Edits to a minibinder against ribonuclease VapC

The site on ribonuclease VapC from Actinomycetes posed a problem of mixed chemistry. Its helices and loops placed valine, isoleucine, leucine and methionine close to arginine, lysine and acidic side chains, so a binder had to cover greasy surface while leaving the neighbouring charges either paired or in water.

Target sequence: MIGLDTNVLLRYVVRDDRAQAAAADAVMDSLTTDAPGFVTHVVLAELAWTLARTYRMDRNTRIKILQSLVETESLEFEDGESVVRALALAEEGADFADALIAASGELFGIPEFVTFDRAASRHLGWRLLEPAPA

Starting minibinder, 91 residues: MSEELIEELIEEAAEVVLEEVGDEEAAEAIRNGDFQLVVVLNLMFVLVYNEDGSTLVVEIEVLRDGDRNITISFIDEDGNEVDEIRVRRRR

Backbone model:
Amino acid sequence: MIGLDTNVLLRYVVRDDRAQAAAADAVMDSLTTDAPGFVTHVVLAELAWTLARTYRMDRNTRIKILQSLVETESLEFEDGESVVRALALAEEGADFADALIAASGELFGIPEFVTFDRAASRHLGWRLLEPAPA
Amino acid sequence: MSEELIEELIEEAAEVVLEEVGDEEAAEAIRNGDFQLVVVLNLMFVLVYNEDGSTLVVEIEVLRDGDRNITISFIDEDGNEVDEIRVRRRR
């Protein structure tokens, strides 16, 4: 089992550095269900953020990329159920990283999240905070 | 998917954009390498970023029989899909 860093997955998927993409391919081709690549929630959140901010990808394309990675049999995820739930929330409009935070909180029985982000409040039902009066 | 197939699919993306959309500028951008590529499993995406902030996304799904399901998505400057064209092409 090998842990995969964000930039390895990034080069594998977007292939914008030919030498690093070839090295990532070699690693990915070596993976099996008995010796999988391991992907943490932190790596997935960083990947999603990078695709959005650095690569300016639309949310539908980003979601499809992440879904395809989850369907990759030679990859094992920190908590696959949380990732699947986060993707479902993202399909409904939530930011993927926020959705993953929400799904992670469910593992610990967290009853409520708070935020300053109106979009997170709208899509995830988090309680919207207002700044303290001056 | 192989480098040979990827190159073939890029040309197919340019062809479909020209045939279905009539967007000569986007088709030329694709042929000149002015796009962002994504490849994962049997999916390939070609993203063409326009100067006005909009994006043209060509998604090609390679099917088991070798045929392609191609989706052309029109993304506005706010990231919203405003239109979509779907085409099935034979290998």
């Amino acid at each position: 089992m090998i842990g995969l860093d964000t930039n390895v997955l990034l080069r594998y998927v977007v292939r914008d550095d030919r030498a690093q993409a070839a090295a990532a391919d070699a690693v990915m081709d070596s993976l099996t269900t008995d010796a999988p690549g391991f992907v943490t929630h932190v790596v997935l959140a960083e990947l999603a953020w990078t695709l959005a901010r650095t690569y300016r990808m639309d949310r539908n394309t980003r979601i499809k990329i992440l879904q395809s990675l989850v369907e990759t049999e030679s990859l094992e995820f920190e908590d696959g159920e949380s990732v699947v739930r986060a993707l479902a929330l993202a399909e409904e409009g939530a930011d993927f990283a926020d959705a993953l935070i929400a799904a992670s909180g469910e593992l610990f029985g967290i009853p409520e999240f708070v935020t300053f982000d109106r979009a997170a409040s709208r899509h995830l039902g988090w309680r919207l905070l207002e700044p303290a009066p001056a | 998917m192989s480098e040979e197939l990827i190159e073939e699919l890029i040309e197919e993306a340019a062809e479909v954009v020209l045939e279905e959309v009539g967007d000569e500028e986007a088709a030329e951008a694709i042929r000149n390498g002015d796009f962002q590529l994504v490849v994962v499993l049997n999916l390939m995406f070609v993203l063409v970023y326009n100067e006005d902030g909009s994006t043209l996304v060509v998604e090609i799904e390679v099917l088991r029989d070798g045929d392609r399901n191609i989706t052309i998505s029109f993304i506005d400057e706010d990231g919203n899909e405003v239109d979509e064209i779907r085409v099935r092409r034979r290998r």

All structures and outcomes here were computed by a predictive model, and none was measured. Each trial edited the best design so far, called the template, and was compared with it. Edited positions always belong to the binder.

Trial 1 was E59V+I75K. E59 had formed a salt bridge with target K64, and I75 had rested against target D58. The variant's predicted affinity came out far behind the template's. K75 gained a salt bridge with D58, while V59 made no lasting contact. The new ion pair may have been a poor trade for the old one, although neither edit was tested alone.

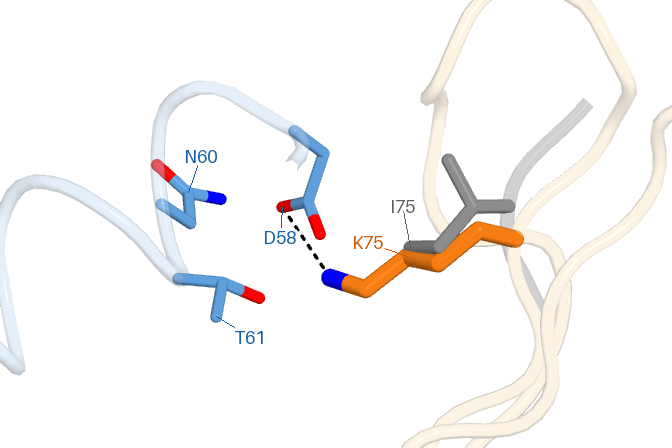
I75K beside target D58, N60 and T61, with the old side chain gray, the new one orange and target residues blue. Throughout, dashed lines are the polar contacts of just the one model drawn; a bond that most other predictions lack is treated as absent in the text.

Trial 2, I6E+L41Y, changed an isoleucine that grazed target R15 and a loop leucine that lay against target S68. The predicted binding outlook was negative. E6 formed a salt bridge with R15, as did binder E3 with target R18, but Y41 left S68 and only brushed target Y12. The ring may have fitted the loop poorly, at a cost that the added charge pairs did not repay.

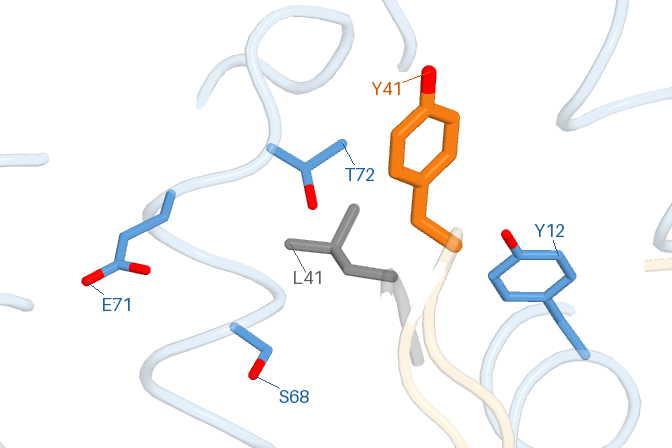
L41Y with target Y12, S68, E71 and T72.

Trial 3, L41Q+T71I, replaced the same leucine beside target S68, along with a threonine that had no stable contact. One would expect this variant to bind more tightly than the template. Q41 kept S68 and reached target T72, and I71 lightly touched target K64. Elsewhere, binder L37 settled against target R15 and formed a backbone hydrogen bond with it. Longer backbone pairing along the binder's first strand may have helped, but neither edit could be credited alone. Both were carried forward.

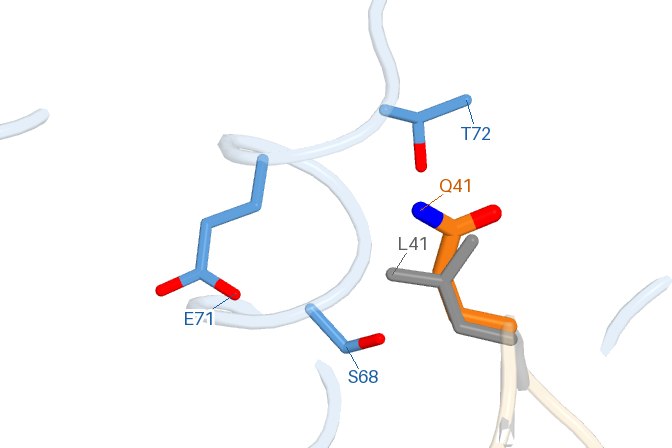
L41Q with target S68, E71 and T72.

Trial 4 was Q36M+E59A. Q36 had lain against target V14 and Y55, and E59 had paired with target K64. Computed affinity fell far below the template's. M36 added target M57 to its contacts as binder V38 lost it, and A59 no longer reached the target. As in the first trial, a large loss accompanied removal of the acid, suggesting that K64 needed a negative partner.

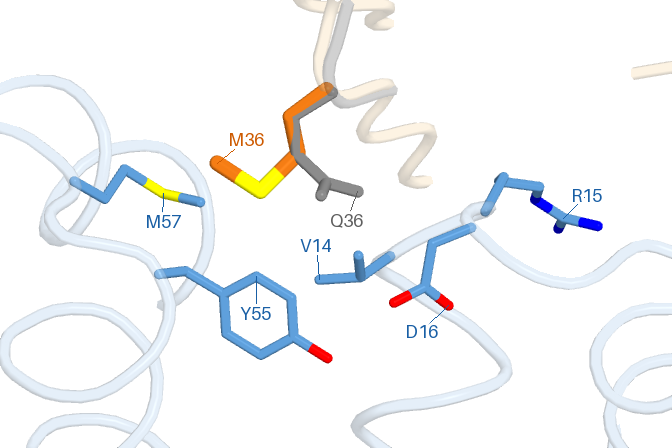
Q36M with target V14, Y55 and M57.

Trial 5, Q36I+L37W, altered the glutamine beside target V14 and Y55 and the leucine whose backbone bonded to target R15. The modelled outlook for binding was strongly negative. I36 kept only Y55, and W37 still leaned on R15 but without the hydrogen bond. Branching close to the backbone at 36, or the bulky indole at 37, could have displaced the strand.

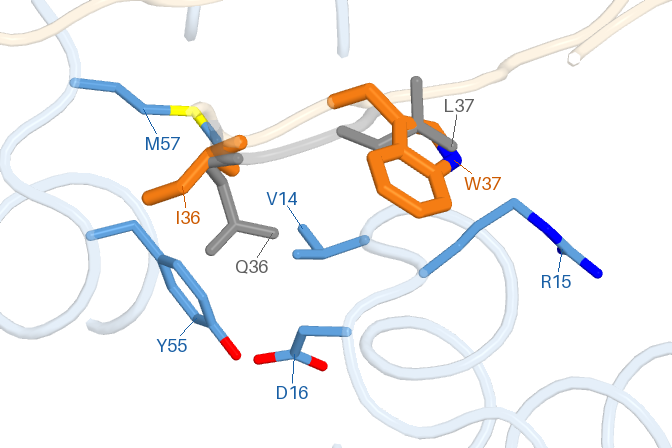
Q36I+L37W with target V14, R15 and Y55.

Trial 6 was L37Y+V40L. L37 had held target R15, while V40 had nestled against target V13, S68 and L69, its backbone hydrogen bonded to S68. Much weaker binding would be expected of this variant. Both new side chains kept their neighbours, yet both hydrogen bonds disappeared. Binder E59 also stopped lying against target K64, although binder I6 closed onto R15. The larger residues probably propped the strand away from its hydrogen-bonding partners.

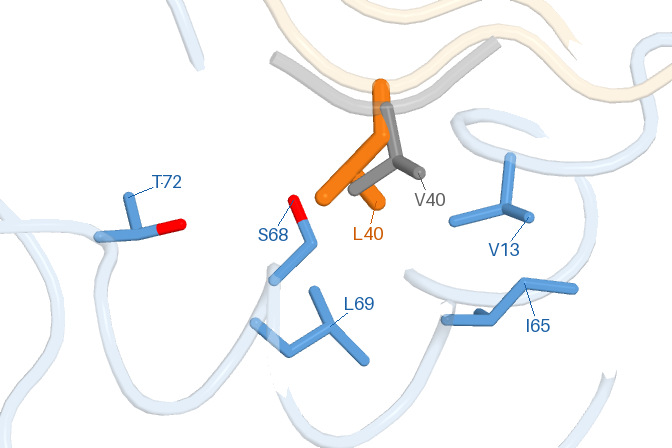
V40L with target V13, S68 and L69.

Trial 7, L18E+Q41L, changed a helix leucine with no lasting contact and reverted the glutamine beside target S68 and T72. Predicted affinity came out about even, and the template was kept. L41 touched target S68, E71 and T72. Binder L37 lost its hold on target R15, while binder I6 met R15 and binder Q36 met target M57. These shifts may have cancelled, and the result cautioned against attributing the earlier gain to Q41 or the L37 bond alone.

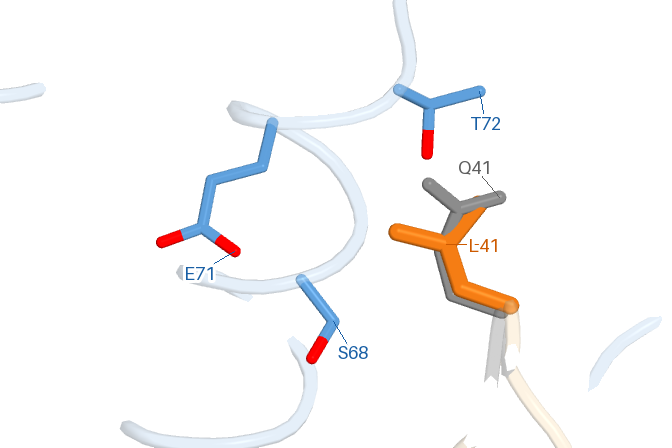
Q41L with target S68, E71 and T72.

Trial 8 was F45M+E59D. F45 had covered target T61, K64 and I65, next to the salt bridge between E59 and K64. The predicted binding outlook was neutral, so the template stood. M45 retained only T61, but D59 preserved the salt bridge. The backbone bond of binder L37 was lost, while new contacts included binder L47 with target T61. A shorter acid apparently sufficed here, and packing elsewhere may have made up for the missing ring.

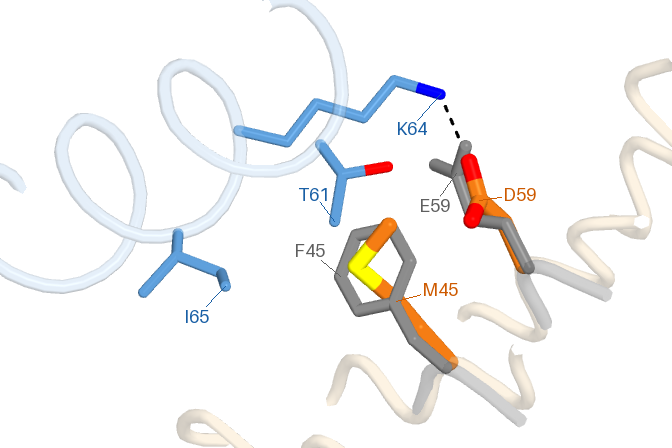
F45M+E59D with target T61, K64 and I65.

Trial 9, Q41S+I75R, replaced the glutamine against target S68 and T72 and the isoleucine against target D58. One would expect weaker binding than the template's. S41 only skimmed S68, and binder L37 let go of target R15, whereas R75 formed a salt bridge with D58 and reached target N60. Serine may have been too short, and once again a positive charge facing D58 came with no net benefit.

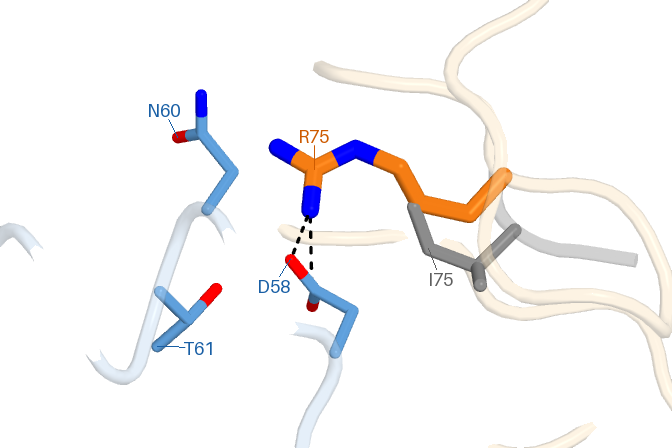
I75R with target D58, N60 and T61.

Trial 10 was F45H+I71H. F45 had spanned target T61, K64 and I65, and binder I71 had grazed K64. Modelled affinity came out far behind. H45 kept only T61, H71 lost contact, binder L37 lost its backbone bond, and binder E59 no longer lay against K64. Methionine at 45 had shed the same contacts without a net penalty, so contacts alone did not explain the drop. The polarity of histidine, at either position, might have.

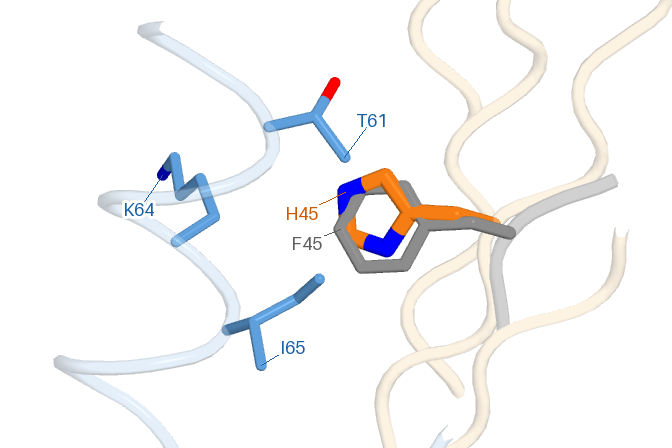
F45H with target T61, K64 and I65.

Trial 11, I6M+Q36L, changed the isoleucine that brushed target R15 and the glutamine against target V14 and Y55. The computed binding outlook was positive. Both new residues kept the same partners and binder V38 lost target M57, so the contacts offered no clear explanation. Leucine plausibly suited the nonpolar V14 and the ring of Y55 better than an amide that had to shed water, though M6 may have contributed. Both edits joined the template.

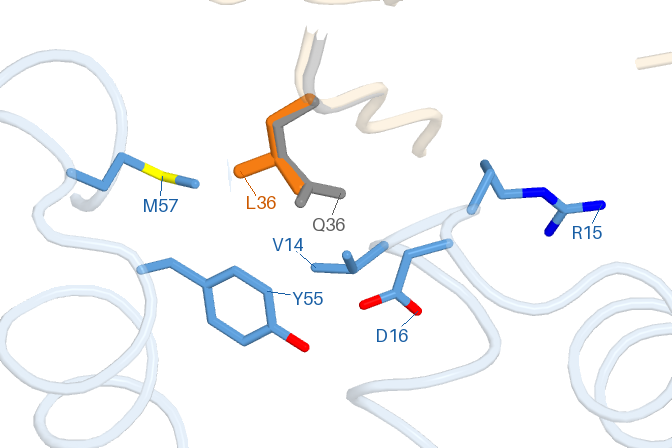
Q36L with target V14, Y55 and M57.

Trial 12, E51P+I85V, altered a loop residue and a fifth-strand residue, neither in regular contact with the target. The variant would be expected to bind about as tightly as the template, which was retained. Neither new residue reached the target, and the fold presumably accommodated both the stiffer loop and the smaller side chain.

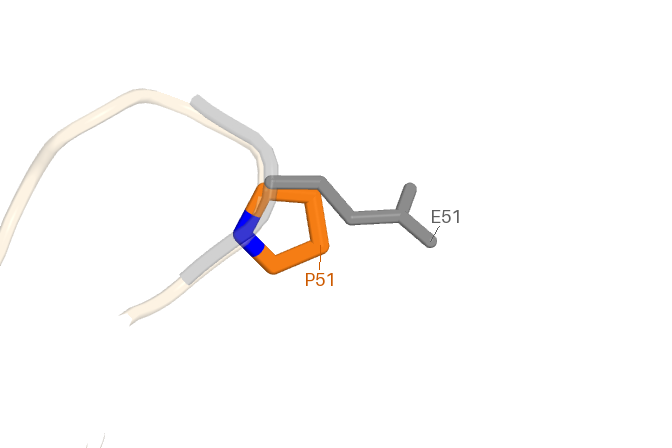
E51P, with no target residue close enough to be drawn.

Trial 13 was V39W+L47A. V39 had made a backbone hydrogen bond with target V13 and leaned on target R15, and L47 had touched target M57. Predicted affinity trailed the template's by a wide margin. W39 kept the valine's contacts, while A47 lost M57, which binder L36 and V38 now met instead. A hollow left by the leucine, or crowding by tryptophan, could have accounted for the loss.

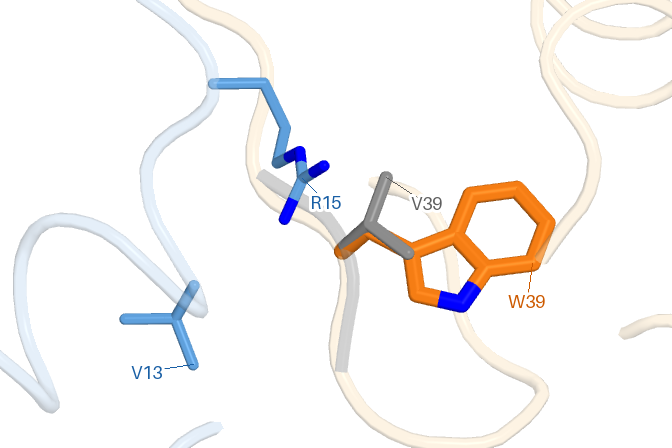
V39W with target V13 and R15.

Trial 14 was Y49F+V57S. Y49 had hydrogen bonded to the backbone of target Y55 and rested on target R56, while binder V57 had skimmed target D58 and T61. The outlook for binding was predicted to be negative. F49 kept R56 but lost the hydrogen bond, S57 grazed only T61, and binder F45 slipped off target I65. The missing hydroxyl was a likely cause, although the serine could have shared the blame.

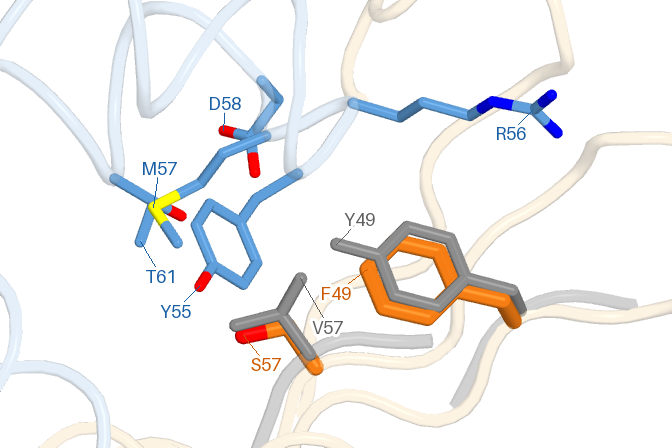
Y49F+V57S with target Y55, R56, D58 and T61.

Trial 15, L36M+Y49E, replaced the leucine against target V14 and Y55 and the tyrosine that engaged target Y55 and R56. One would expect this variant to bind more weakly. M36 added target M57, but E49 made no stable contact, and binder F45 again lost target I65. Glutamate seemed unable to stand in for tyrosine, even at a position that had faced an arginine.

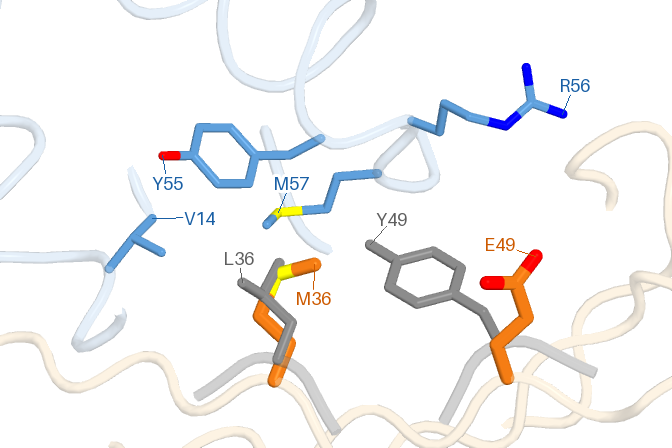
L36M+Y49E with target V14, Y55, R56 and M57.

Trial 16 was V38M+Y49W. V38 had sat among target V13, V14 and I65, and Y49 against target Y55 and R56. Computed affinity came out far behind. M38 also reached target M57, but W49 lost contact, and binder Q41 lost a hydrogen bond that it made to target T72 in this template. Every replacement for Y49 had given up the bond to Y55, which suggested that the placement of its hydroxyl mattered. Methionine may also have crowded position 38.

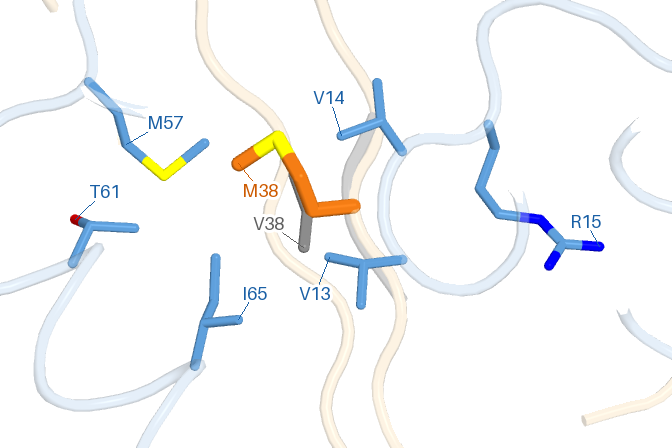
V38M with target V13, V14, M57 and I65.

Trial 17, E3Q+E81Q, neutralized one acid paired with target R18 and another that lightly touched target N60. The modelled binding outlook was neutral, leaving the template unchanged. Q3 lost the salt bridge, and Q81 formed a hydrogen bond with N60. Either the changes offset each other or both interactions were worth little, as is common for polar contacts exposed to water.

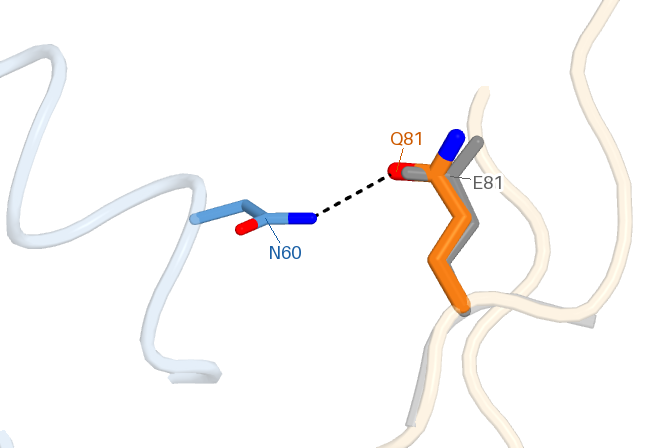
E81Q with target N60.

Trial 18, E3Y+V38L, changed the acid paired with target R18 and the valine among target V13, V14 and I65. The variant would be expected to bind far more weakly. Y3 hydrogen bonded to target D25, and L38 added target M57. Since loss of the E3 salt bridge had just been tolerated, suspicion fell mainly on L38. Like methionine, it touched more of the target but may have been too long to let the strand seat.

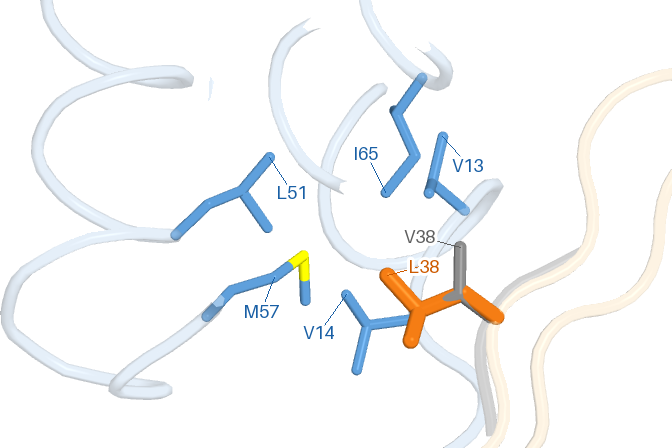
V38L with target V13, V14, M57 and I65.

Trial 19 was Q41V+E59D. Q41 had hydrogen bonded to the backbone and side chain of target T72, and E59 had lain along target K64 in a salt bridge. Predicted affinity came out behind the template's. V41 only brushed target Y12 and T72, while D59 kept the salt bridge without the packing. Aspartate had been tolerated in another pairing, so valine was the likelier cause, perhaps lacking the reach of glutamine or leucine.

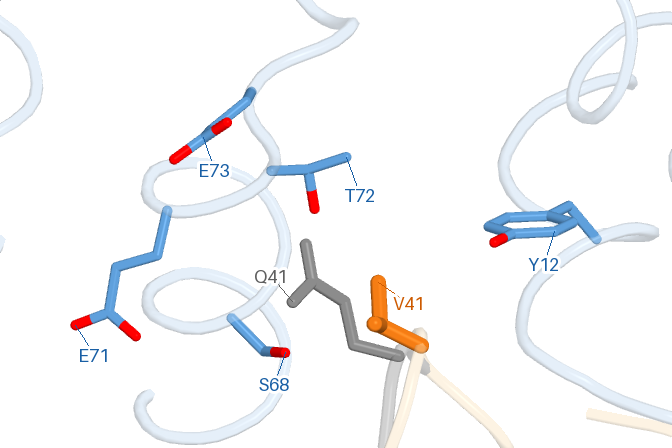
Q41V with target Y12, S68 and T72.

The best design overall came from trial 11 and carried I6M+Q36L+L41Q+T71I. It was predicted to bind far better than the starting design, and its interface was modelled with confidence.

Final sequence: MSEELMEELIEEAAEVVLEEVGDEEAAEAIRNGDFLLVVVQNLMFVLVYNEDGSTLVVEIEVLRDGDRNIIISFIDEDGNEVDEIRVRRRR

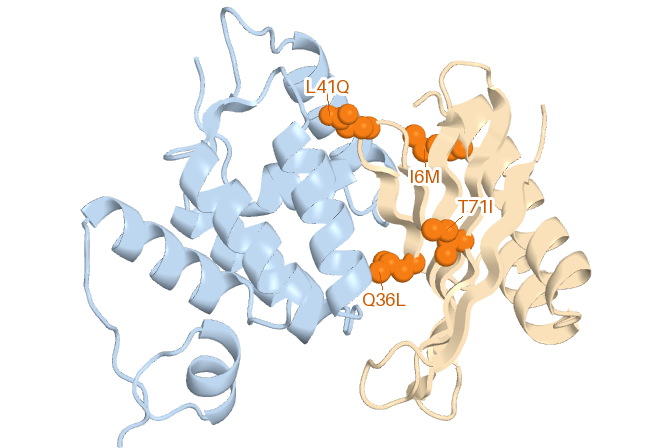
The final complex, with the target pale blue, the binder pale orange and the side chains that differ from the start as orange spheres.

Because edits came in pairs, the preferences of single positions remained inferences. The predictions favored a binder whose first strand lay close along the target, with L37 and V39 hydrogen bonded backbone to backbone with target R15 and V13. They favored leucine at 36 against target V14 and Y55, and compact valines at 38 and 40 over the patch formed by target V13, V14, I65 and L69. Around that strand, they favored an acid at 59 for target K64, tyrosine at 49 for the backbone of target Y55, phenylalanine or methionine at 45, leucine at 47, and glutamine or leucine at 41 near target S68 and T72. They disfavored variants that enlarged any of residues 37 to 40, removed the charge at 59, replaced Y49, put histidines at 45 and 71, or gave 41 a short or aromatic side chain. New salt bridges from positions 6 and 75 never came with a predicted gain.